A nanobody against a Prevotella leucine-rich repeat protein

The target is a leucine-rich repeat protein from Prevotella sp., possibly a single domain of it: METIDNGAFACSRIEQINIPSHIKTIGLSAFRNTGLKSLVIEKSDDDSEKCMICRQAFKHCMQLKKVYLSKNVCLNDDTVFSDCPVLKTIEFDNPEVACK

The starting nanobody, numbered sequentially along the chain: QVKLEESGGGLVQAGGSLRLSCAASGSTFGIEDIGWFRQAPGKEREFVADITLSTGSTYYADSVKGRFTIYRDNYKNTVYLQMNSLKPEDTAVYYCNAVDLRDMKEYWGQGTQVTVSS

Computed backbone of the complex, before any changes:
Amino acid sequence: METIDNGAFACSRIEQINIPSHIKTIGLSAFRNTGLKSLVIEKSDDDSEKCMICRQAFKHCMQLKKVYLSKNVCLNDDTVFSDCPVLKTIEFDNPEVACK
Amino acid sequence: QVKLEESGGGLVQAGGSLRLSCAASGSTFGIEDIGWFRQAPGKEREFVADITLSTGSTYYADSVKGRFTIYRDNYKNTVYLQMNSLKPEDTAVYYCNAVDLRDMKEYWGQGTQVTVSS
């Protein structure tokens, strides 16, 4: 399984998730309006593998404070973390290549 | 199936105003967000603003805050973007985008050109 489907966890009460390194796509609004407090996308040993985080994937995550993203993560656009009022830090191992 | 139709683009001098409209038609029952993106020649498409229909909550890109206002018309399934104090940097094709949470899809309009001359 390489995709977390569009809306898969939307509006759930999940508070933390570690996303495995083999995930290549986090779908539209997949974690929208969740109770997430932290997010980790696990590092891949294969530098050629990319994880695309689609639009609104973490929109309205009202308690999300910390996000750790591996070097292989691309953010589709500014809506990925839109309306996350307490988000203080997004940490990358390496700057993302411009998402297309 | 949802169709989005933009209108209201055009040529305007810097400091002027335009109002864009996005009319949603078809199977619109599940539409939760309607918003705007823009793309200037040679640049990546960027988010401008959206509105969440169930709550009325709005969100704006920093580059347009205070100058642009997004709002809806309850009678027409239409969302407007009032663009004031326009700058040459606002020149772009503006695309309406809708997010449907019932089928978990997004929909795009064909775009409307906005050109701001100095």

All structures and binding changes here are computed predictions, not laboratory measurements.

The first variant makes the change T52V in CDR2, and predicted affinity decreases relative to the starting design, our initial reference. T52 only grazes the target's R32, K59 and H60, yet with valine the nanobody cannot be placed reliably. Valine is much the same size but has a methyl in place of the hydroxyl, so a polar group may matter beside these basic residues.

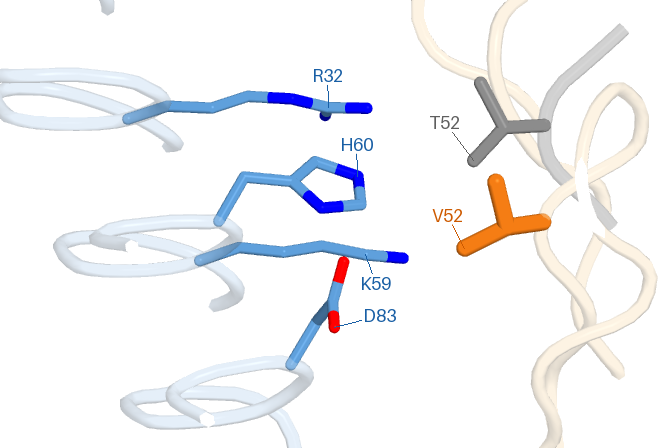
T52V near the target's R32, K59, H60 and D83, with the old side chain gray, the new one orange and target residues blue. Dashes in these pictures mark polar contacts in a single prediction; some don't hold up in repeat predictions, and the text doesn't count them.

E106W, in CDR3, also scores below the reference. The glutamate lies against the target's R55 and forms a salt bridge with it, whereas the tryptophan variant has no dependable binding mode. An indole can stack on arginine but cannot balance its charge, and the lost ion pair is the likely cost.

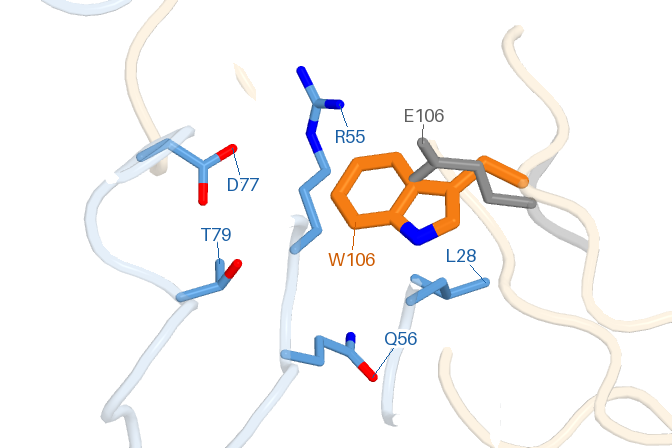
E106W laid onto the reference pose, with the target's L28, R55, Q56 and D77.

With Y59I in CDR2, predicted affinity decreases. The tyrosine rests against the target's S82, and the complex becomes uncertain with isoleucine. A purely hydrocarbon side chain may be a poor partner for this polar patch.

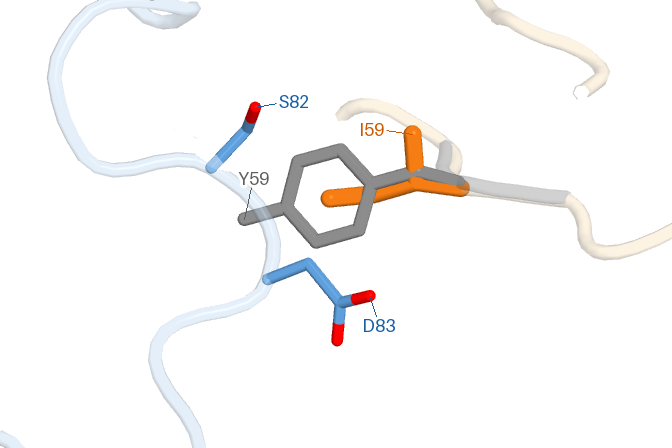
Y59I laid onto the reference pose, beside the target's S82 and D83.

Combining S57N in CDR2 with L101Q and K105G in CDR3 gives a variant that scores below the reference. L101 lies against the target's R32, while S57 and K105 merely brush its D83 and L28. No convincing pose emerges. Glutamine gives up a hydrophobic contact and glycine could loosen the loop, but the individual effects cannot be separated.

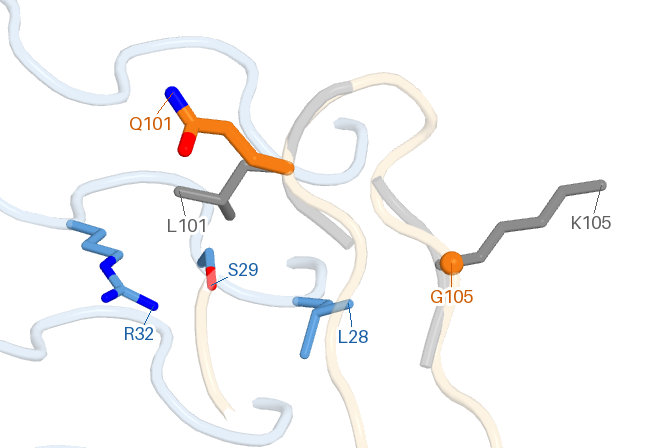
L101Q and K105G laid onto the reference pose, near the target's L28, S29 and R32.

Predicted affinity decreases with E32R in CDR1. The nanobody's E32 makes only marginal contact with the target's R32, but reversing its charge leaves the docking unresolved. Electrostatics act beyond direct contact, so repulsion between the arginines is plausible. The starting design remains the reference.

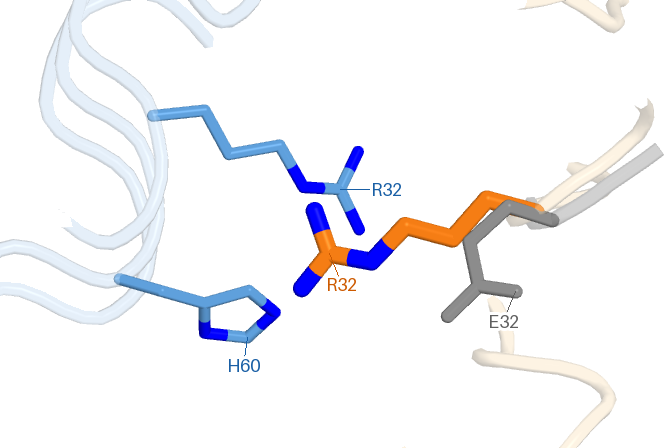
E32R laid onto the reference pose, near the target's R32 and H60.

The next variant pairs S57Y with Y59T in CDR2, and predicted affinity increases. Where serine hardly reached the target's D83, Y57 lies against it and hydrogen bonds to its backbone. The smaller T59 keeps the contact with the target's S82 and adds T79. Elsewhere, framework F47 takes over from F37 against the target's D77, and M104 gains the target's S29 but loses a backbone hydrogen bond to N6. The nanobody's D62 also comes near the like-charged target D78. Moving the aromatic ring along CDR2 seems to improve the fit, though neither change can be credited alone. Both are carried into the new reference.

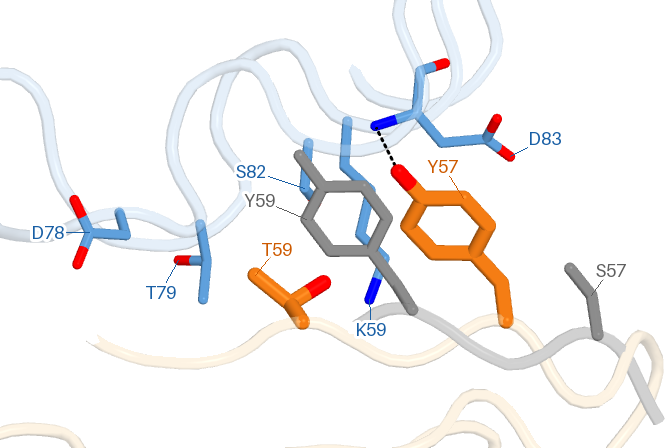
S57Y and Y59T with the target's K59, D78, T79, S82 and D83.

Restoring tyrosine with T59Y while adding V99F in CDR3 scores far below that reference. T59 sits against the target's T79 and S82, and V99 against its L28; with both enlarged, no reliable complex is predicted. Tyrosine was accommodated at 59 in the starting design, so it may now crowd Y57, or F99 may simply be too large.

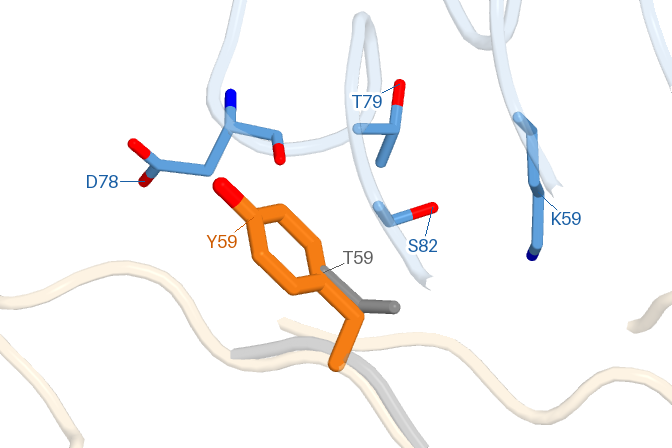
T59Y laid onto the reference pose, with the target's K59, D78, T79 and S82.

M104N, in CDR3, decreases predicted affinity. Methionine covers the target's N6, G7 and S29. Asparagine recovers the backbone hydrogen bond to N6 but contacts only that residue. The bond apparently does not repay the surface lost with a shorter, polar side chain.

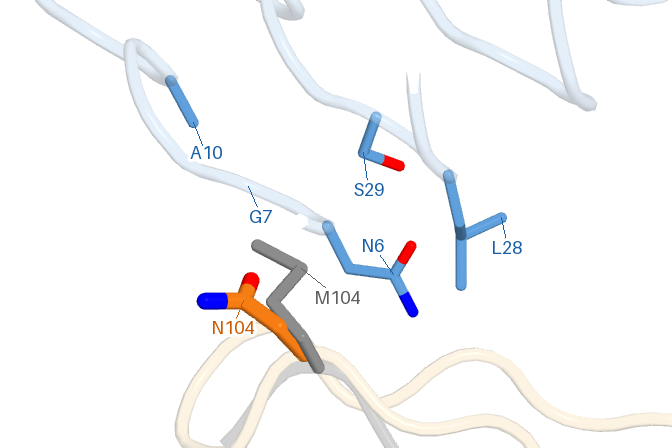
M104N beside the target's N6, G7, A10, L28 and S29.

L101M, in the same loop, scores above the reference. Leucine contacts the target's R32, and methionine keeps that contact while reaching the target's S29 too. Nearby, M104 moves from S29 to the target's L28. A longer, flexible hydrophobic chain probably settles better along the arginine, and M101 joins the reference.

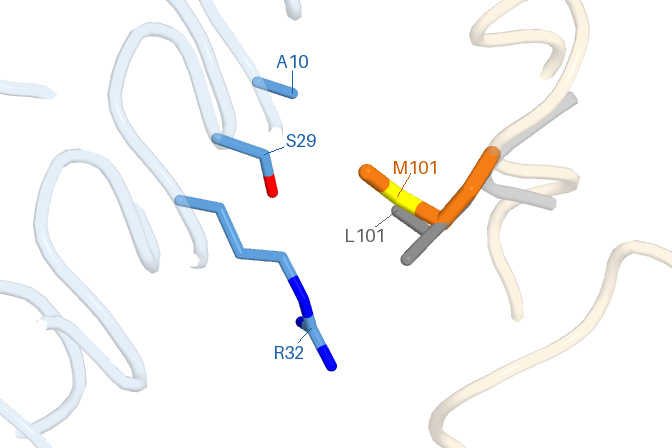
L101M with the target's A10, S29 and R32.

When M104L is made in this background, predicted affinity decreases. Leucine keeps the target's N6 and G7 and makes the backbone hydrogen bond to N6, but no longer reaches L28. The effects spread: F47 gains the target's D78 and T52 a hydrogen bond to K59, while D33 loses its hydrogen bond to the target's Q56, and T59 loses both its contact with T79 and its hydrogen bond to S82. This suggests a small shift of the whole nanobody, unfavorable on balance here.

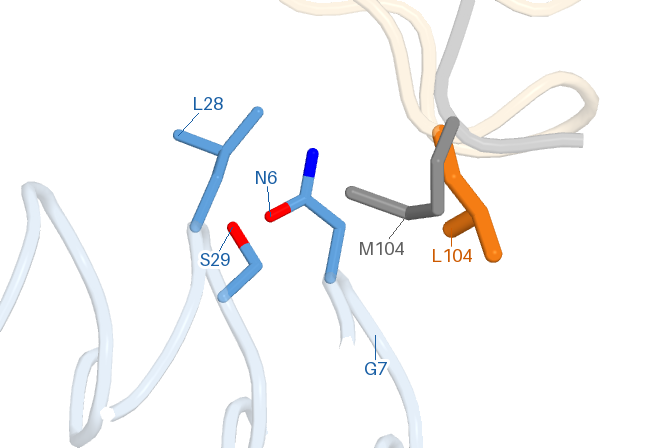
M104L beside the target's N6, G7, L28 and S29.

A variant carrying D33W in CDR1 with M104I and E106S in CDR3 scores far below the reference and has no trustworthy pose. D33 normally forms salt bridges with the target's R32 and K59 and a hydrogen bond with Q56. E106 pairs with the target's R55, and M104 covers N6, G7 and L28. Removing both acids from a basic surface is the likeliest explanation, though the bulky tryptophan or the isoleucine could contribute.

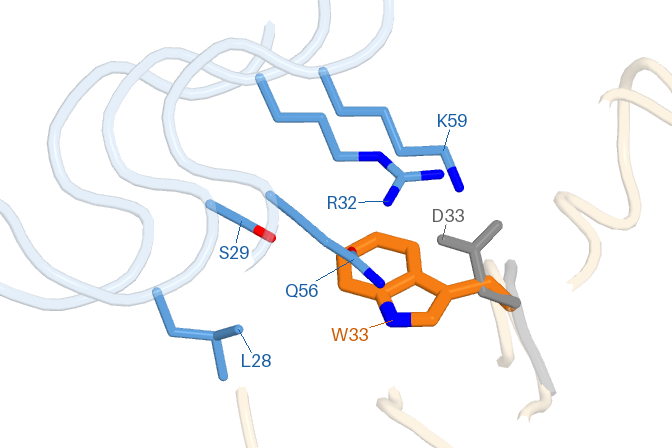
D33W laid onto the reference pose, among the target's L28, S29, R32, Q56 and K59.

E32L on its own decreases predicted affinity sharply. In the current reference, the nanobody's E32 forms a salt bridge with the target's R32. Leucine cannot do so, and the placement becomes uncertain. Together with E32R, this suggests that negative charge helps here even when the direct contact is slight.

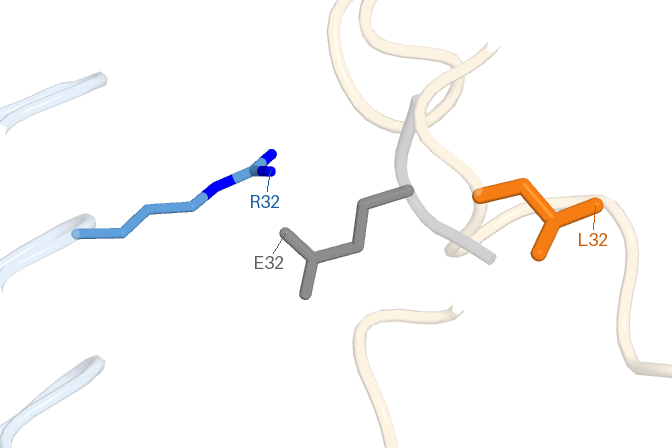
E32L next to the target's R32.

The next variant combines F29S in CDR1 with N97S and M104L in CDR3, and it scores above the reference. The nanobody's residue 29 has no persistent target contact before or after. N97 only skimmed the target's R55, whereas S97 hydrogen bonds to it, and V99 now lies against R55 as well. L104 behaves as before, covering the target's N6 and G7 with a backbone hydrogen bond to N6. Again F47 gains the target's D78, T52 bonds to K59, and T59 loses its T79 contact and S82 hydrogen bond. The E32 salt bridge also goes.

Because M104L alone was unfavorable, the gain presumably depends on one or both serines. The improved engagement of R55 points to S97, but an indirect effect of F29S cannot be excluded. All three changes enter the reference.

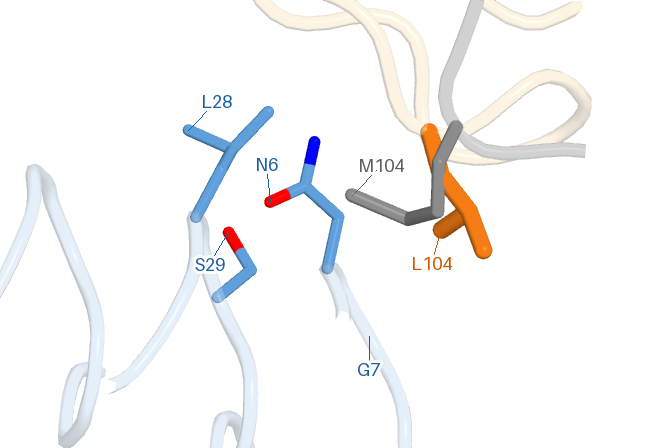
M104L in the combined variant, with the target's N6, G7, L28 and S29.

With E32L plus D50Y and T52A in CDR2, predicted affinity decreases steeply and no clear binding mode remains. E32 is now only loosely associated with the target's R32, but D50 hydrogen bonds to the target's Q56 and T52 to K59. The variant removes acids and a hydroxyl while adding a large ring. E32L was already costly alone, so the share of the CDR2 changes is unknown.

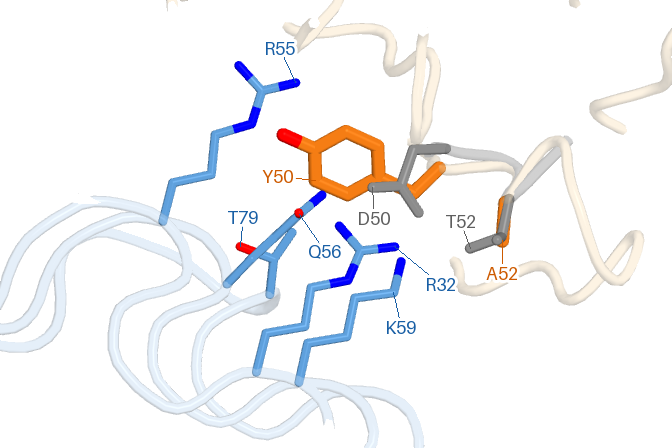
D50Y and T52A laid onto the reference pose, with the target's R32, R55, Q56, K59 and T79.

D33Q scores far below the reference. The aspartate bridges the target's R32 and K59 and hydrogen bonds to Q56; with glutamine, the complex cannot be modelled with confidence. An amide can still hydrogen bond, but this one is neutral and sits on a longer chain. The site therefore seems to need a short, negatively charged side chain.

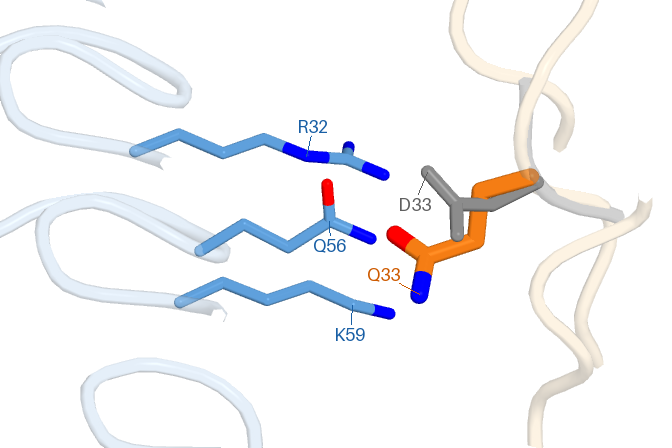
D33Q laid onto the reference pose, facing the target's R32, Q56 and K59.

Reverting with S97N while introducing L104F brings a large decrease in predicted affinity. N97 loses serine's hydrogen bond and scarcely meets the target's R55, and V99 loses R55 too. F104 covers the target's N6, G7 and S29 but lacks the backbone hydrogen bond, while M101 loses its hold on S29, perhaps displaced by the ring. The E32 salt bridge returns without rescuing the variant. This fits a role for S97, although the phenylalanine could be equally responsible.

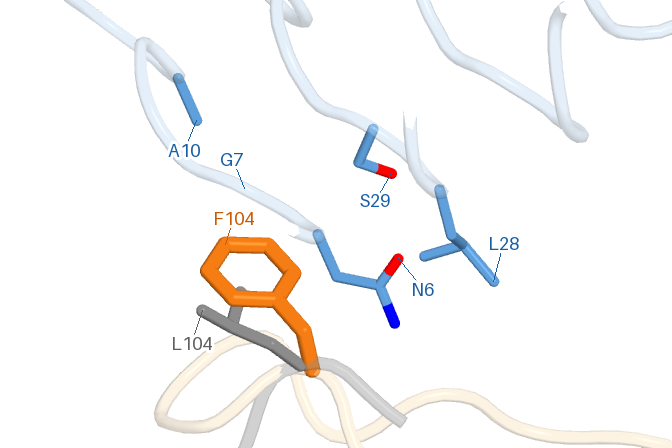
L104F beside the target's N6, G7, A10, L28 and S29.

D33R, S97D and L104H together score far below the reference, with no settled pose. They replace the acid between the target's R32 and K59, the hydroxyl bonded to R55, and the leucine over N6 and G7. Since even neutral glutamine is poorly tolerated at 33, a positive charge there could well explain the result, which says little about the other changes.

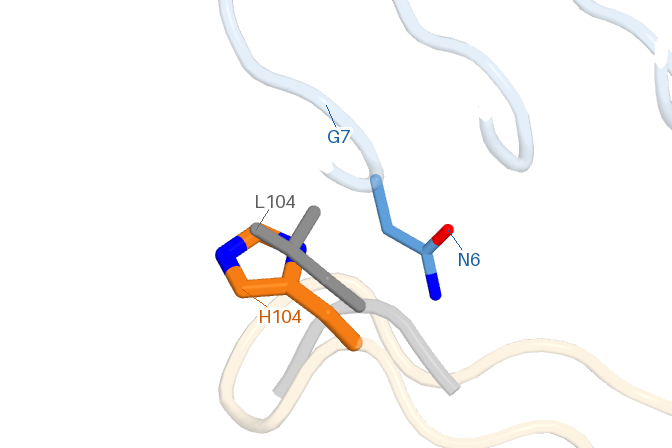
L104H laid onto the reference pose, near the target's N6 and G7.

For S97A, V99H and M101E, all in CDR3, predicted affinity decreases greatly and the docking is again uncertain. Alanine cannot keep serine's hydrogen bond to the target's R55. V99 fits against the target's L28, R55 and Q56, and M101 against S29 and R32, and both become polar. Glutamate might seem a natural partner for R32, but any benefit is evidently outweighed in this combination, perhaps by lost hydrophobic contact.

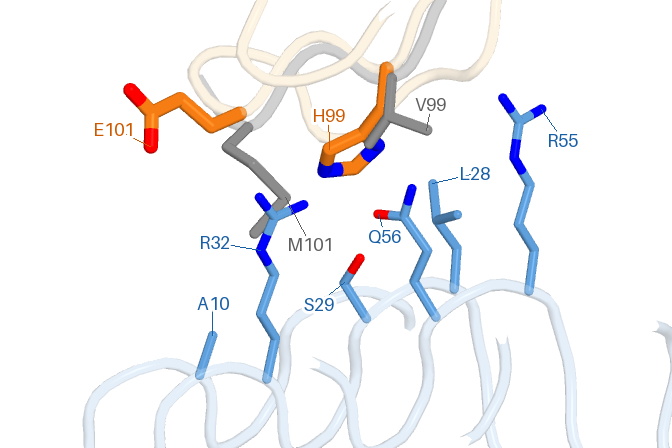
V99H and M101E laid onto the reference pose, with the target's L28, S29, R32, R55 and Q56.

The best design overall is thus the reference carrying F29S, S57Y, Y59T, N97S, L101M and M104L. It scores far above the starting nanobody and has a confidently predicted interface.

Its sequence is: QVKLEESGGGLVQAGGSLRLSCAASGSTSGIEDIGWFRQAPGKEREFVADITLSTGYTTYADSVKGRFTIYRDNYKNTVYLQMNSLKPEDTAVYYCSAVDMRDLKEYWGQGTQVTVSS

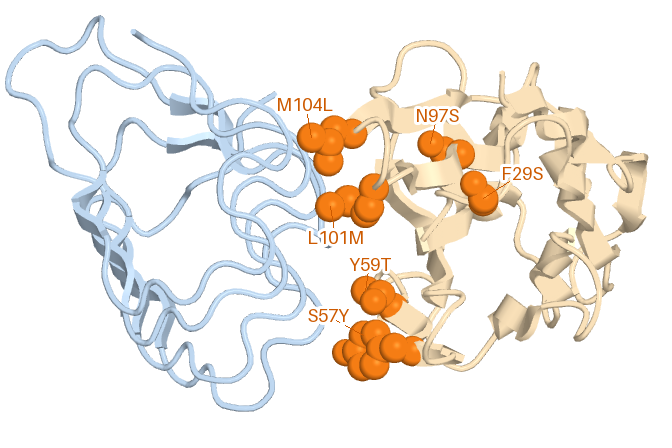
The final complex, with the target pale blue, the nanobody pale orange and the side chains that differ from the start as orange spheres.

The predictions favor a binder that meets this target's basic loop residues with acids and small hydroxyl groups. D33 between the target's R32 and K59 is the clearest case, supported by E32 near R32 and E106 paired with R55. The nanobody's D50, T52 and S97 supply hydrogen bonds to the target's Q56, K59 and R55, respectively.

Around those polar contacts, the predictions favor moderately sized hydrophobic side chains in CDR3: valine at 99 against the target's L28, R55 and Q56, methionine at 101 along S29 and R32, and methionine or leucine at 104 over N6 and G7, depending on the background. In CDR2 they favor Y57 on the target's D83 together with a small T59 on S82. Framework F37 on the target's R55 and F47 on D77 to T79 complete the modelled interface, though neither was varied. They disfavor neutralizing or reversing the acids at 32, 33 and 106, removing the hydroxyl at 52, or placing a short polar residue at 104. Bulky rings at 99 and 104 also look unpromising, though they appear only alongside other changes.